User: The target is the flagellar export chaperone FliS from Acidithiobacillus: MPQPSQSPIHYQQPECSQENGTQLMQLGLEGVEAYLLRIRTALERRDYAAKKVAIDRVEHLVQHLLLRLEEQTSRERMIQLDRLYRYLLLKLAYCNMFNDLDALKRCDLVVQDLRLEWSCLHEKAQHGQIPRMIDFNDMLGA

The starting minibinder is: DSRFRYRRRRGIVFLIKALRIARAIADRPDSGSDSNAERFARRAKRLLRALARLRRFLDRILERA

Predicted complex (target, then binder):
Amino acid sequence: MPQPSQSPIHYQQPECSQENGTQLMQLGLEGVEAYLLRIRTALERRDYAAKKVAIDRVEHLVQHLLLRLEEQTSRERMIQLDRLYRYLLLKLAYCNMFNDLDALKRCDLVVQDLRLEWSCLHEKAQHGQIPRMIDFNDMLGA
Amino acid sequence: DSRFRYRRRRGIVFLIKALRIARAIADRPDSGSDSNAERFARRAKRLLRALARLRRFLDRILERA
């Protein structure tokens, strides 16, 4: 009597890993920095067509990161980060209107603050994930 | 918590719309006279102040929710 071949159990991989989400936010901010450099270069060369493209790209990227914020952090942290992303958008608008390199420098500083905040959240997610995995296995053993 | 997310998303959509208007003002290619340049500067300054007030209003909504 042949044993029926069981189909492998369909693994659900519903891993909403906070580490992966934090990593995506950090990659997004690296993109923001790249576009800010392109804006700076365009303004120094008075290449306003290149500026418009880079401004459009960084605006959409920052808007995307702002909308994703709910998925990636707690409500308390979200309020703090939300302020920084919104400030960045307003300063980008100012920079674009007046071709203002000082406003662009302010944008650079805000992105540095955002990177530090996401680096801190990344480290917490690693430590919290490790202890939770251990606790989860222990609870299953209980 | 869902009311907070709803208010936040509405606020972000409103900000994005205002920024598109700011982009349109910034991207106008033709202000053929000095008076047009002065009108553009006044409109741009008014718009930036309105965006700053909107940001502060959104901050208050997020803190209360």

Where does it sit?

Advisor: Its two helices lie against a helical face of FliS. In the first, R8 and R23 pair with target acids, while I12 rests on target L66 and L67. The second runs from target M97 past L90 to R86 and R83. All structures and binding effects here are computational estimates, which only experiments could confirm.

User: What does the first trial, A44F+R55N, do?

Advisor: It is predicted to bind better and becomes the working design. On the second helix, F44 extends alanine's contact with target M97 to F98. N55 keeps arginine's contact with target R86, adds hydrogen bonds to it and reaches L90. Both fuller hydrophobic packing and less charge repulsion could contribute.

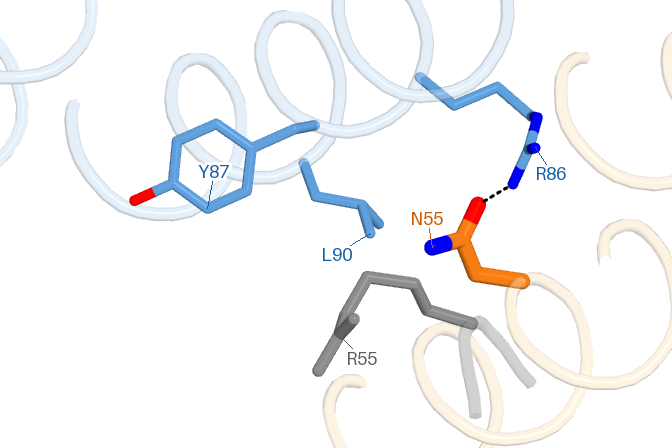
R55N beside target R86 and L90, with the old side chain gray, the new one orange and target residues blue. The close-ups each come from a single predicted structure, whose polar contacts are dashed; the description keeps to bonds found in a majority of the models.

User: What about A26F+D59I?

Advisor: The modelled interaction gets weaker, so neither change stays. F26 adds target N96 to alanine's M97 contact, but isoleucine cannot keep D59's salt bridges to target R83 and R86. The binder shifts, and its N55 loses a hydrogen bond. These polar losses may outweigh the added packing.

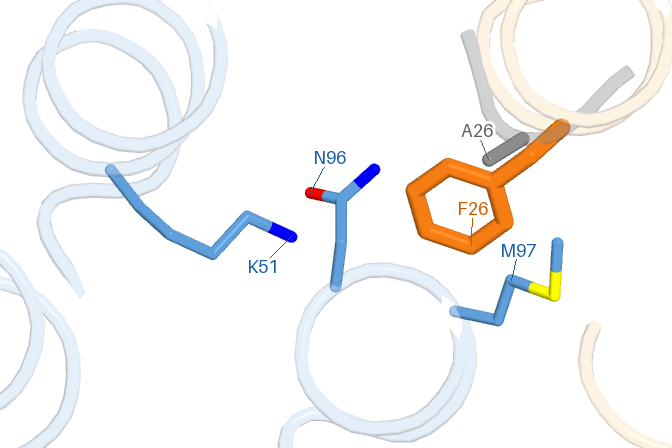
A26F near target K51, N96 and M97.

User: And F4Q+L58E?

Advisor: This pair comes out behind in the prediction. Q4 trades the ring's packing against target R75 and M78 for a hydrogen bond to R75. Position 58 moves from target R86 to Y87 as the binder shifts. Nonpolar side chains may suit one or both positions better.

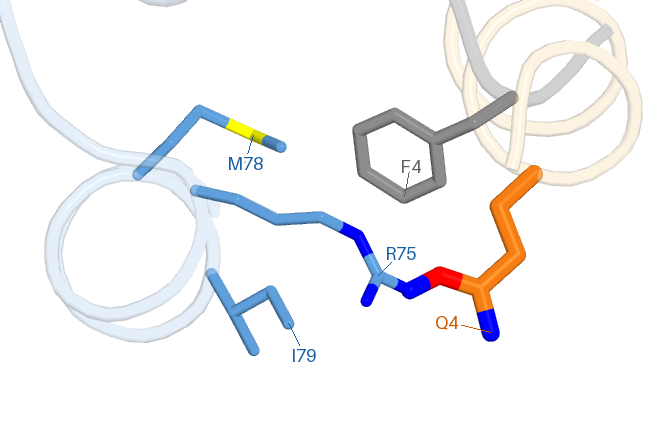
F4Q beside target R75, M78 and I79.

User: How does D1Q+F4D+A22W fare?

Advisor: It is expected to reduce affinity. The salt bridge to target R75 passes from binder position 1 to 4, at the expense of F4's packing. W22 covers target A93 and M97, where alanine only grazed M97, but binder F44 loses its M97 and F98 contacts, suggesting competition for that patch.

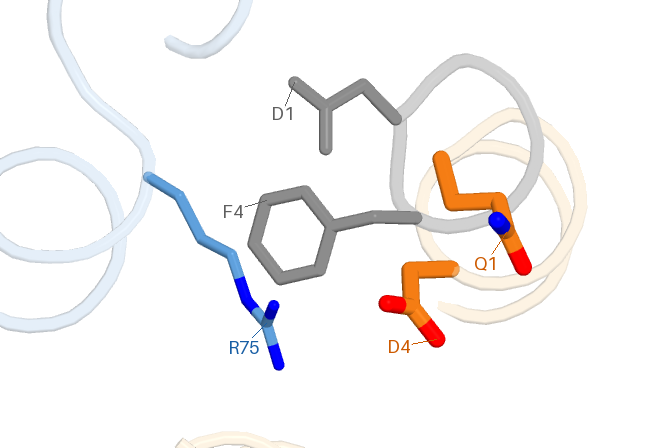
F4D and D1Q near target R75, with the old binder laid onto the new pose.

User: What happens with R5D+R56K?

Advisor: The modelled interaction gets stronger, and both changes carry forward. The contacts offer no clear reason: D5 puts a negative charge beside target E70, where arginine lay, and K56 only brushes target D135 and N137, where R56 had no stable partner. Binder A41 does gain contact with target F98.

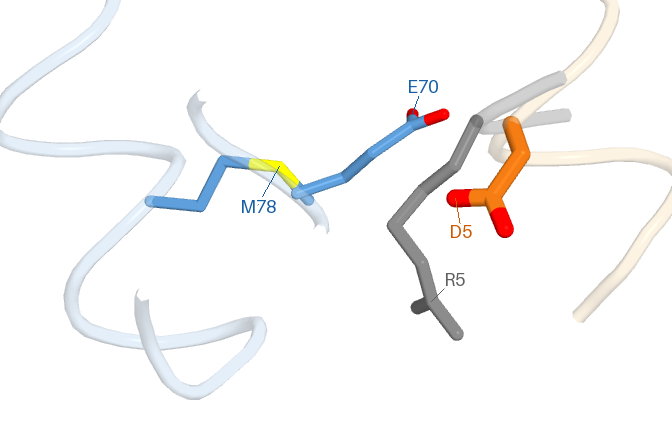
R5D beside target E70 and M78.

User: And L58Y+D59G+L62E?

Advisor: It is predicted to bind far worse. The binder shifts, with position 58 leaving target R86 for R83, L84 and Y87, and position 62 leaving target I79 for salt bridges with K91 and R106. Glycine erases D59's salt bridges and may loosen the helix, while packing against target F98 and L90 diminishes.

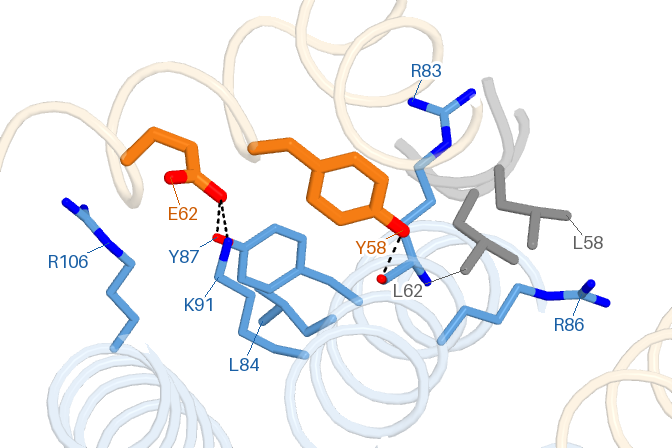
L62E and L58Y near target R83, Y87, K91 and R106, with the old binder laid onto the new pose.

User: What does I16L+R49G give?

Advisor: It comes out behind in the prediction. L16 keeps isoleucine's contact with target Q63 but loses L67, and G49 gives up arginine's contact with target L140. Either loss, or glycine's flexibility within a helix, could be responsible.

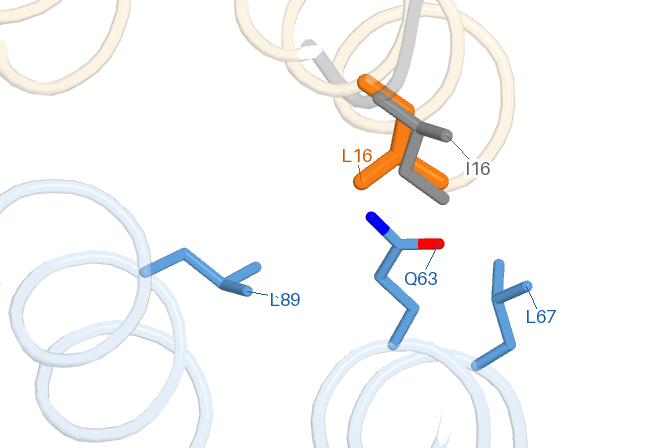
I16L near target Q63, L67 and L89.

User: How about I12F+I25L?

Advisor: The pair is expected to reduce affinity. F12 retains target L66 and L67 and adds Q63, while position 25, previously without a steady partner, just grazes target M97. These contacts leave the decline unexplained.

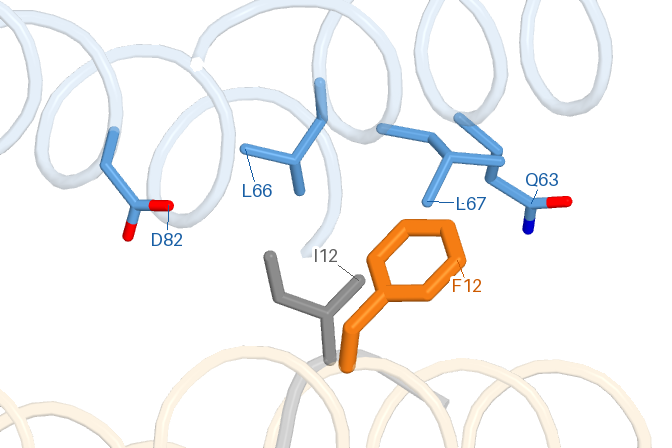
I12F beside target Q63, L66 and L67.

User: And R8Q+D27S?

Advisor: Predicted binding is far worse, with no reliable placement of the binder. In the working design, R8 bridges target E70 and D82 and hydrogen-bonds to the L66 backbone, while D27 meets target K52 and N96. Neutral glutamine cannot form those salt bridges, a plausible cause, though D27S may contribute.

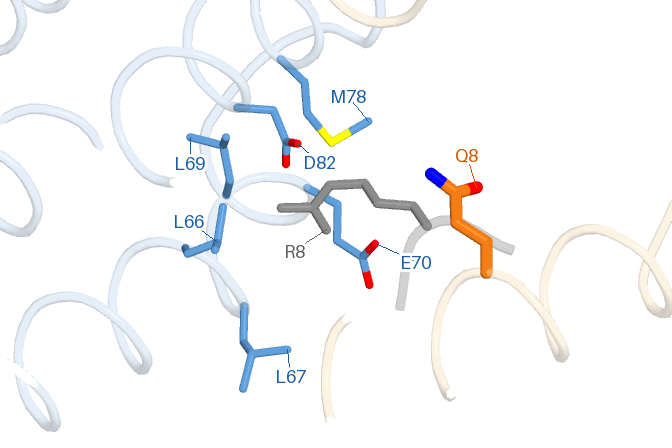
R8Q near target L66, E70 and D82, with the variant laid onto the earlier pose.

User: What comes of L19H+A41R+L58I?

Advisor: It comes out ahead in the prediction and becomes the working design. Each position keeps its target partner: L89 for H19, F98 for R41 and R86 for I58. Binder R23 gains packing against target E59. A subtly better fit is possible, but no single change can take credit.

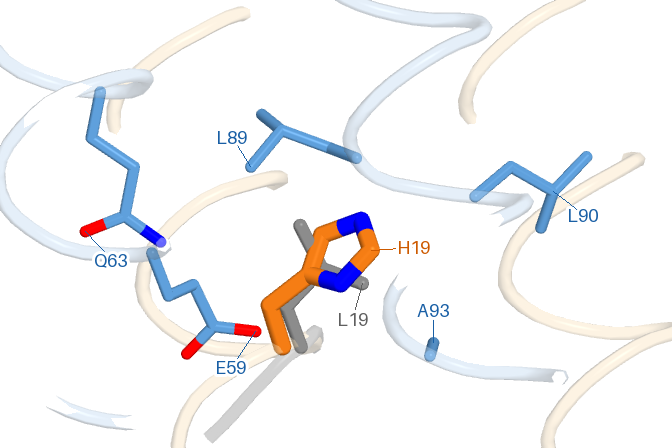
L19H among target E59, Q63 and L89.

User: What about D27Q+L48F+L62E?

Advisor: The modelled interaction gets much weaker, and no dependable arrangement emerges. In the working design, D27 hydrogen-bonds to target K52 and N96, L48 lies against target Y94 and M97, and L62 against target I79 and D82. The larger ring might crowd its site, or glutamate might repel target D82.

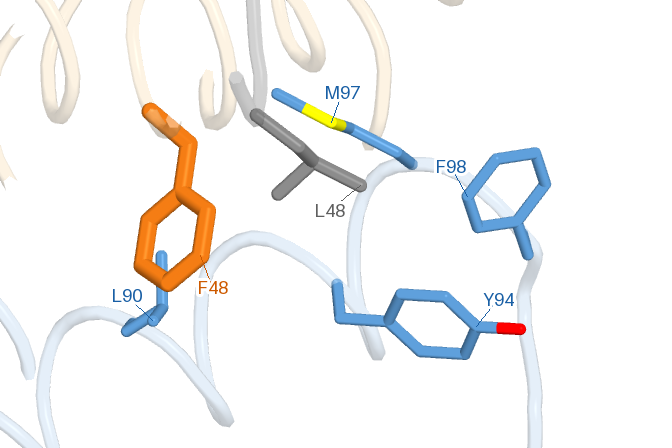
L48F near target Y94 and M97, with the variant laid onto the earlier pose.

User: And D5E+L15Y?

Advisor: This trial falls far behind in the prediction. E5 stays near target E70 but loses D5's salt bridge to target R75. Y15 keeps leucine's contact with target R86, adding a backbone hydrogen bond and L89 packing. However, binder R8 loses its bridge to target E70, which may cost more than tyrosine gains.

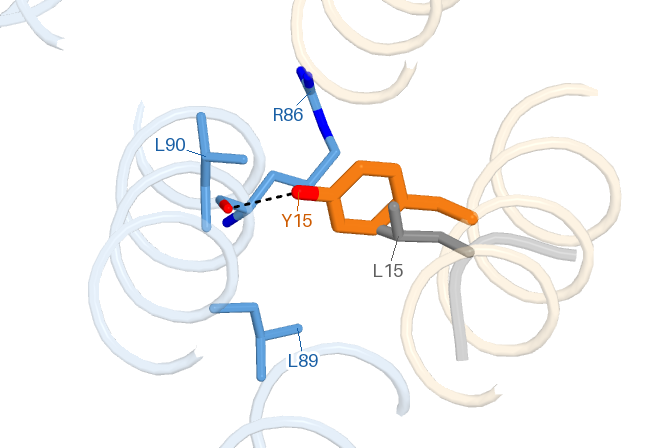
L15Y beside target R86, L89 and L90.

User: How does R8I+L15E+L47F do?

Advisor: It is predicted to bind far worse, and its placement is uncertain. Isoleucine cannot reproduce R8's salt bridges, glutamate replaces the nonpolar L15 beside target R86, and phenylalanine adds bulk where L47 met target M97. A second collapse without R8 suggests that it matters, though neither trial isolates it.

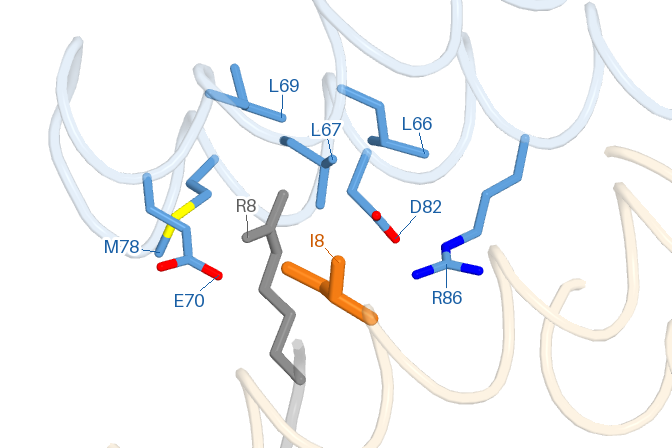
R8I near target L66, E70, M78 and D82.

User: What about L15V+R41E?

Advisor: Predicted binding is about the same, so the working design stands. The shorter V15 loses contact with target R86, while binder F44 gains target Y94. E41 rests against target F98 as arginine did, hinting that this contact depends little on charge.

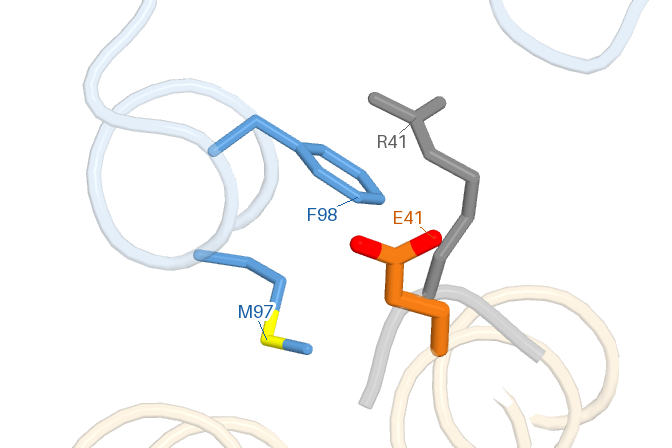
R41E beside target M97 and F98.

User: What does F44W+L51R do?

Advisor: The modelled interaction gets far weaker, and the binder cannot be placed reliably. In the working design, F44 nestles against target M97 and F98, and L51 against target L90. Tryptophan may be too large for its patch, or arginine's charge may be unwelcome against a leucine.

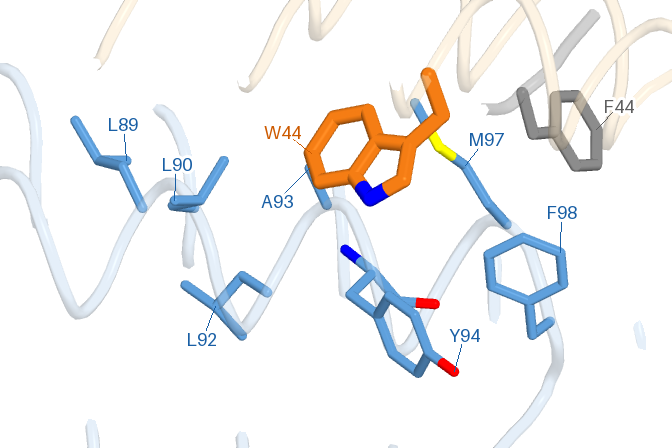
F44W near target Y94, M97 and F98, with the variant laid onto the earlier pose.

User: And P29A+A65M?

Advisor: The pair is expected to enhance affinity and joins the working design. A29 touches target M97, where proline had no stable contact, and binder I25 now reaches it too. Terminal M65 lies against target I79, whereas alanine only skimmed R75. Added hydrophobic contact and a more regular first helix could both help.

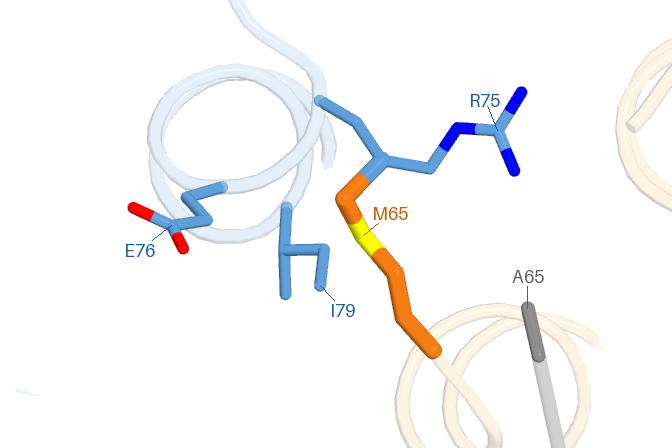
A65M near target R75, E76 and I79.

User: How does D1Y+A26M+A37W fare?

Advisor: It comes out far behind in the prediction. Y1 drops aspartate's faint contact with target R75, M26 keeps alanine's contacts with target N96 and M97, and W37 newly brushes M97. Binder R23 loses packing against target I55 and E59, though it gains D56, and binder I25 leaves M97. The extra bulk may unsettle this end of the interface.

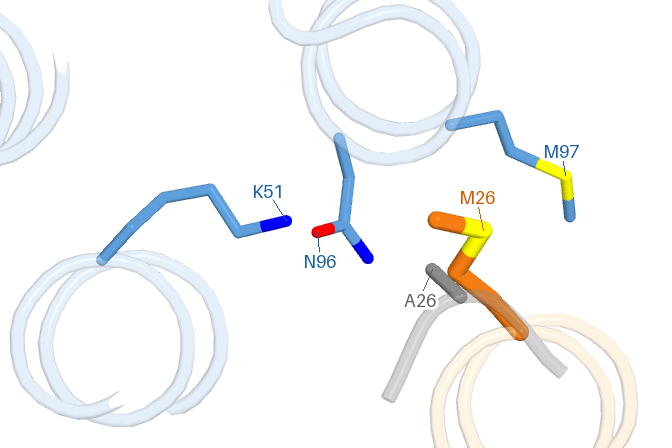
A26M near target K51, N96 and M97.

User: What about I16L+K45F?

Advisor: The modelled interaction is essentially unchanged, and neither change is kept. L16 again holds target Q63 and loses L67, while F45 rests on target F98, which lysine only grazed. That gain may offset the loss, or I16L may be nearly neutral, with R49G behind the earlier decline.

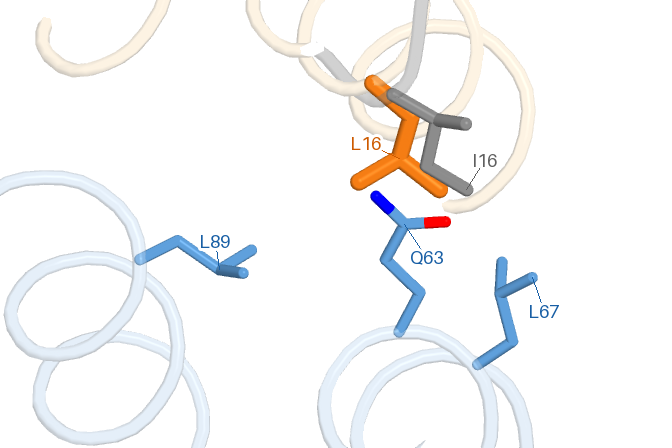
I16L beside target Q63, L67 and L89.

User: Which design comes out best overall?

Advisor: The one carrying R5D+L19H+P29A+A41R+A44F+R55N+R56K+L58I+A65M. It is predicted to bind far better than the start, with a confidently modelled interface. Its sequence is: DSRFDYRRRRGIVFLIKAHRIARAIADRADSGSDSNAERFRRRFKRLLRALARLNKFIDRILERM

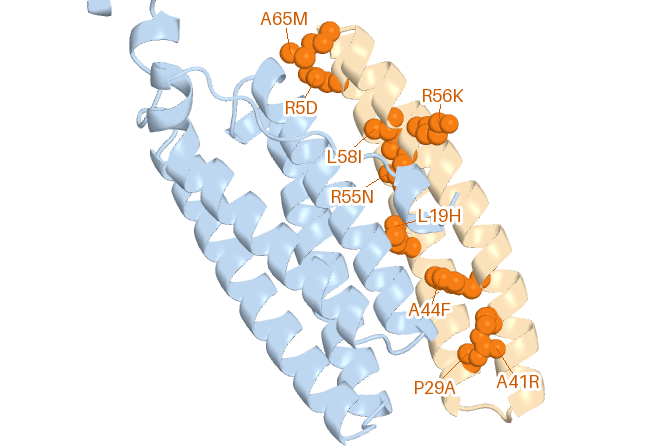
The final complex, with the target pale blue, the binder pale orange and side chains that differ from the start as orange spheres.

User: So what does this target want from a binder?

Advisor: Because the changes come in groups, individual roles are inferred. The predictions favor matched polar partners: arginine at binder position 8 for target E70 and D82, arginine at 23 for D56 and E59, aspartate at 59 for R83 and R86, and asparagine at 55 to hydrogen-bond with R86. Binder D27 and D30 pair with target K52 and K51.

They also favor hydrophobic side chains of the right size. Phenylalanine at 44 covers the target patch around M97 and F98, with small alanines at 26 and 29 alongside. Binder F4 suits target M78, I12 suits L66 and L67, L51 suits L90, and L62 and M65 cover I79.

The predictions argue against removing the charges at 8 or 59, putting glycine in the second helix, or adding charge at 51, 58 or 62. Variants with more bulk at 22, 26, 37, 47 or 48, or tryptophan at 44, all fall behind too, so the surface around target M97 appears to want close packing without crowding.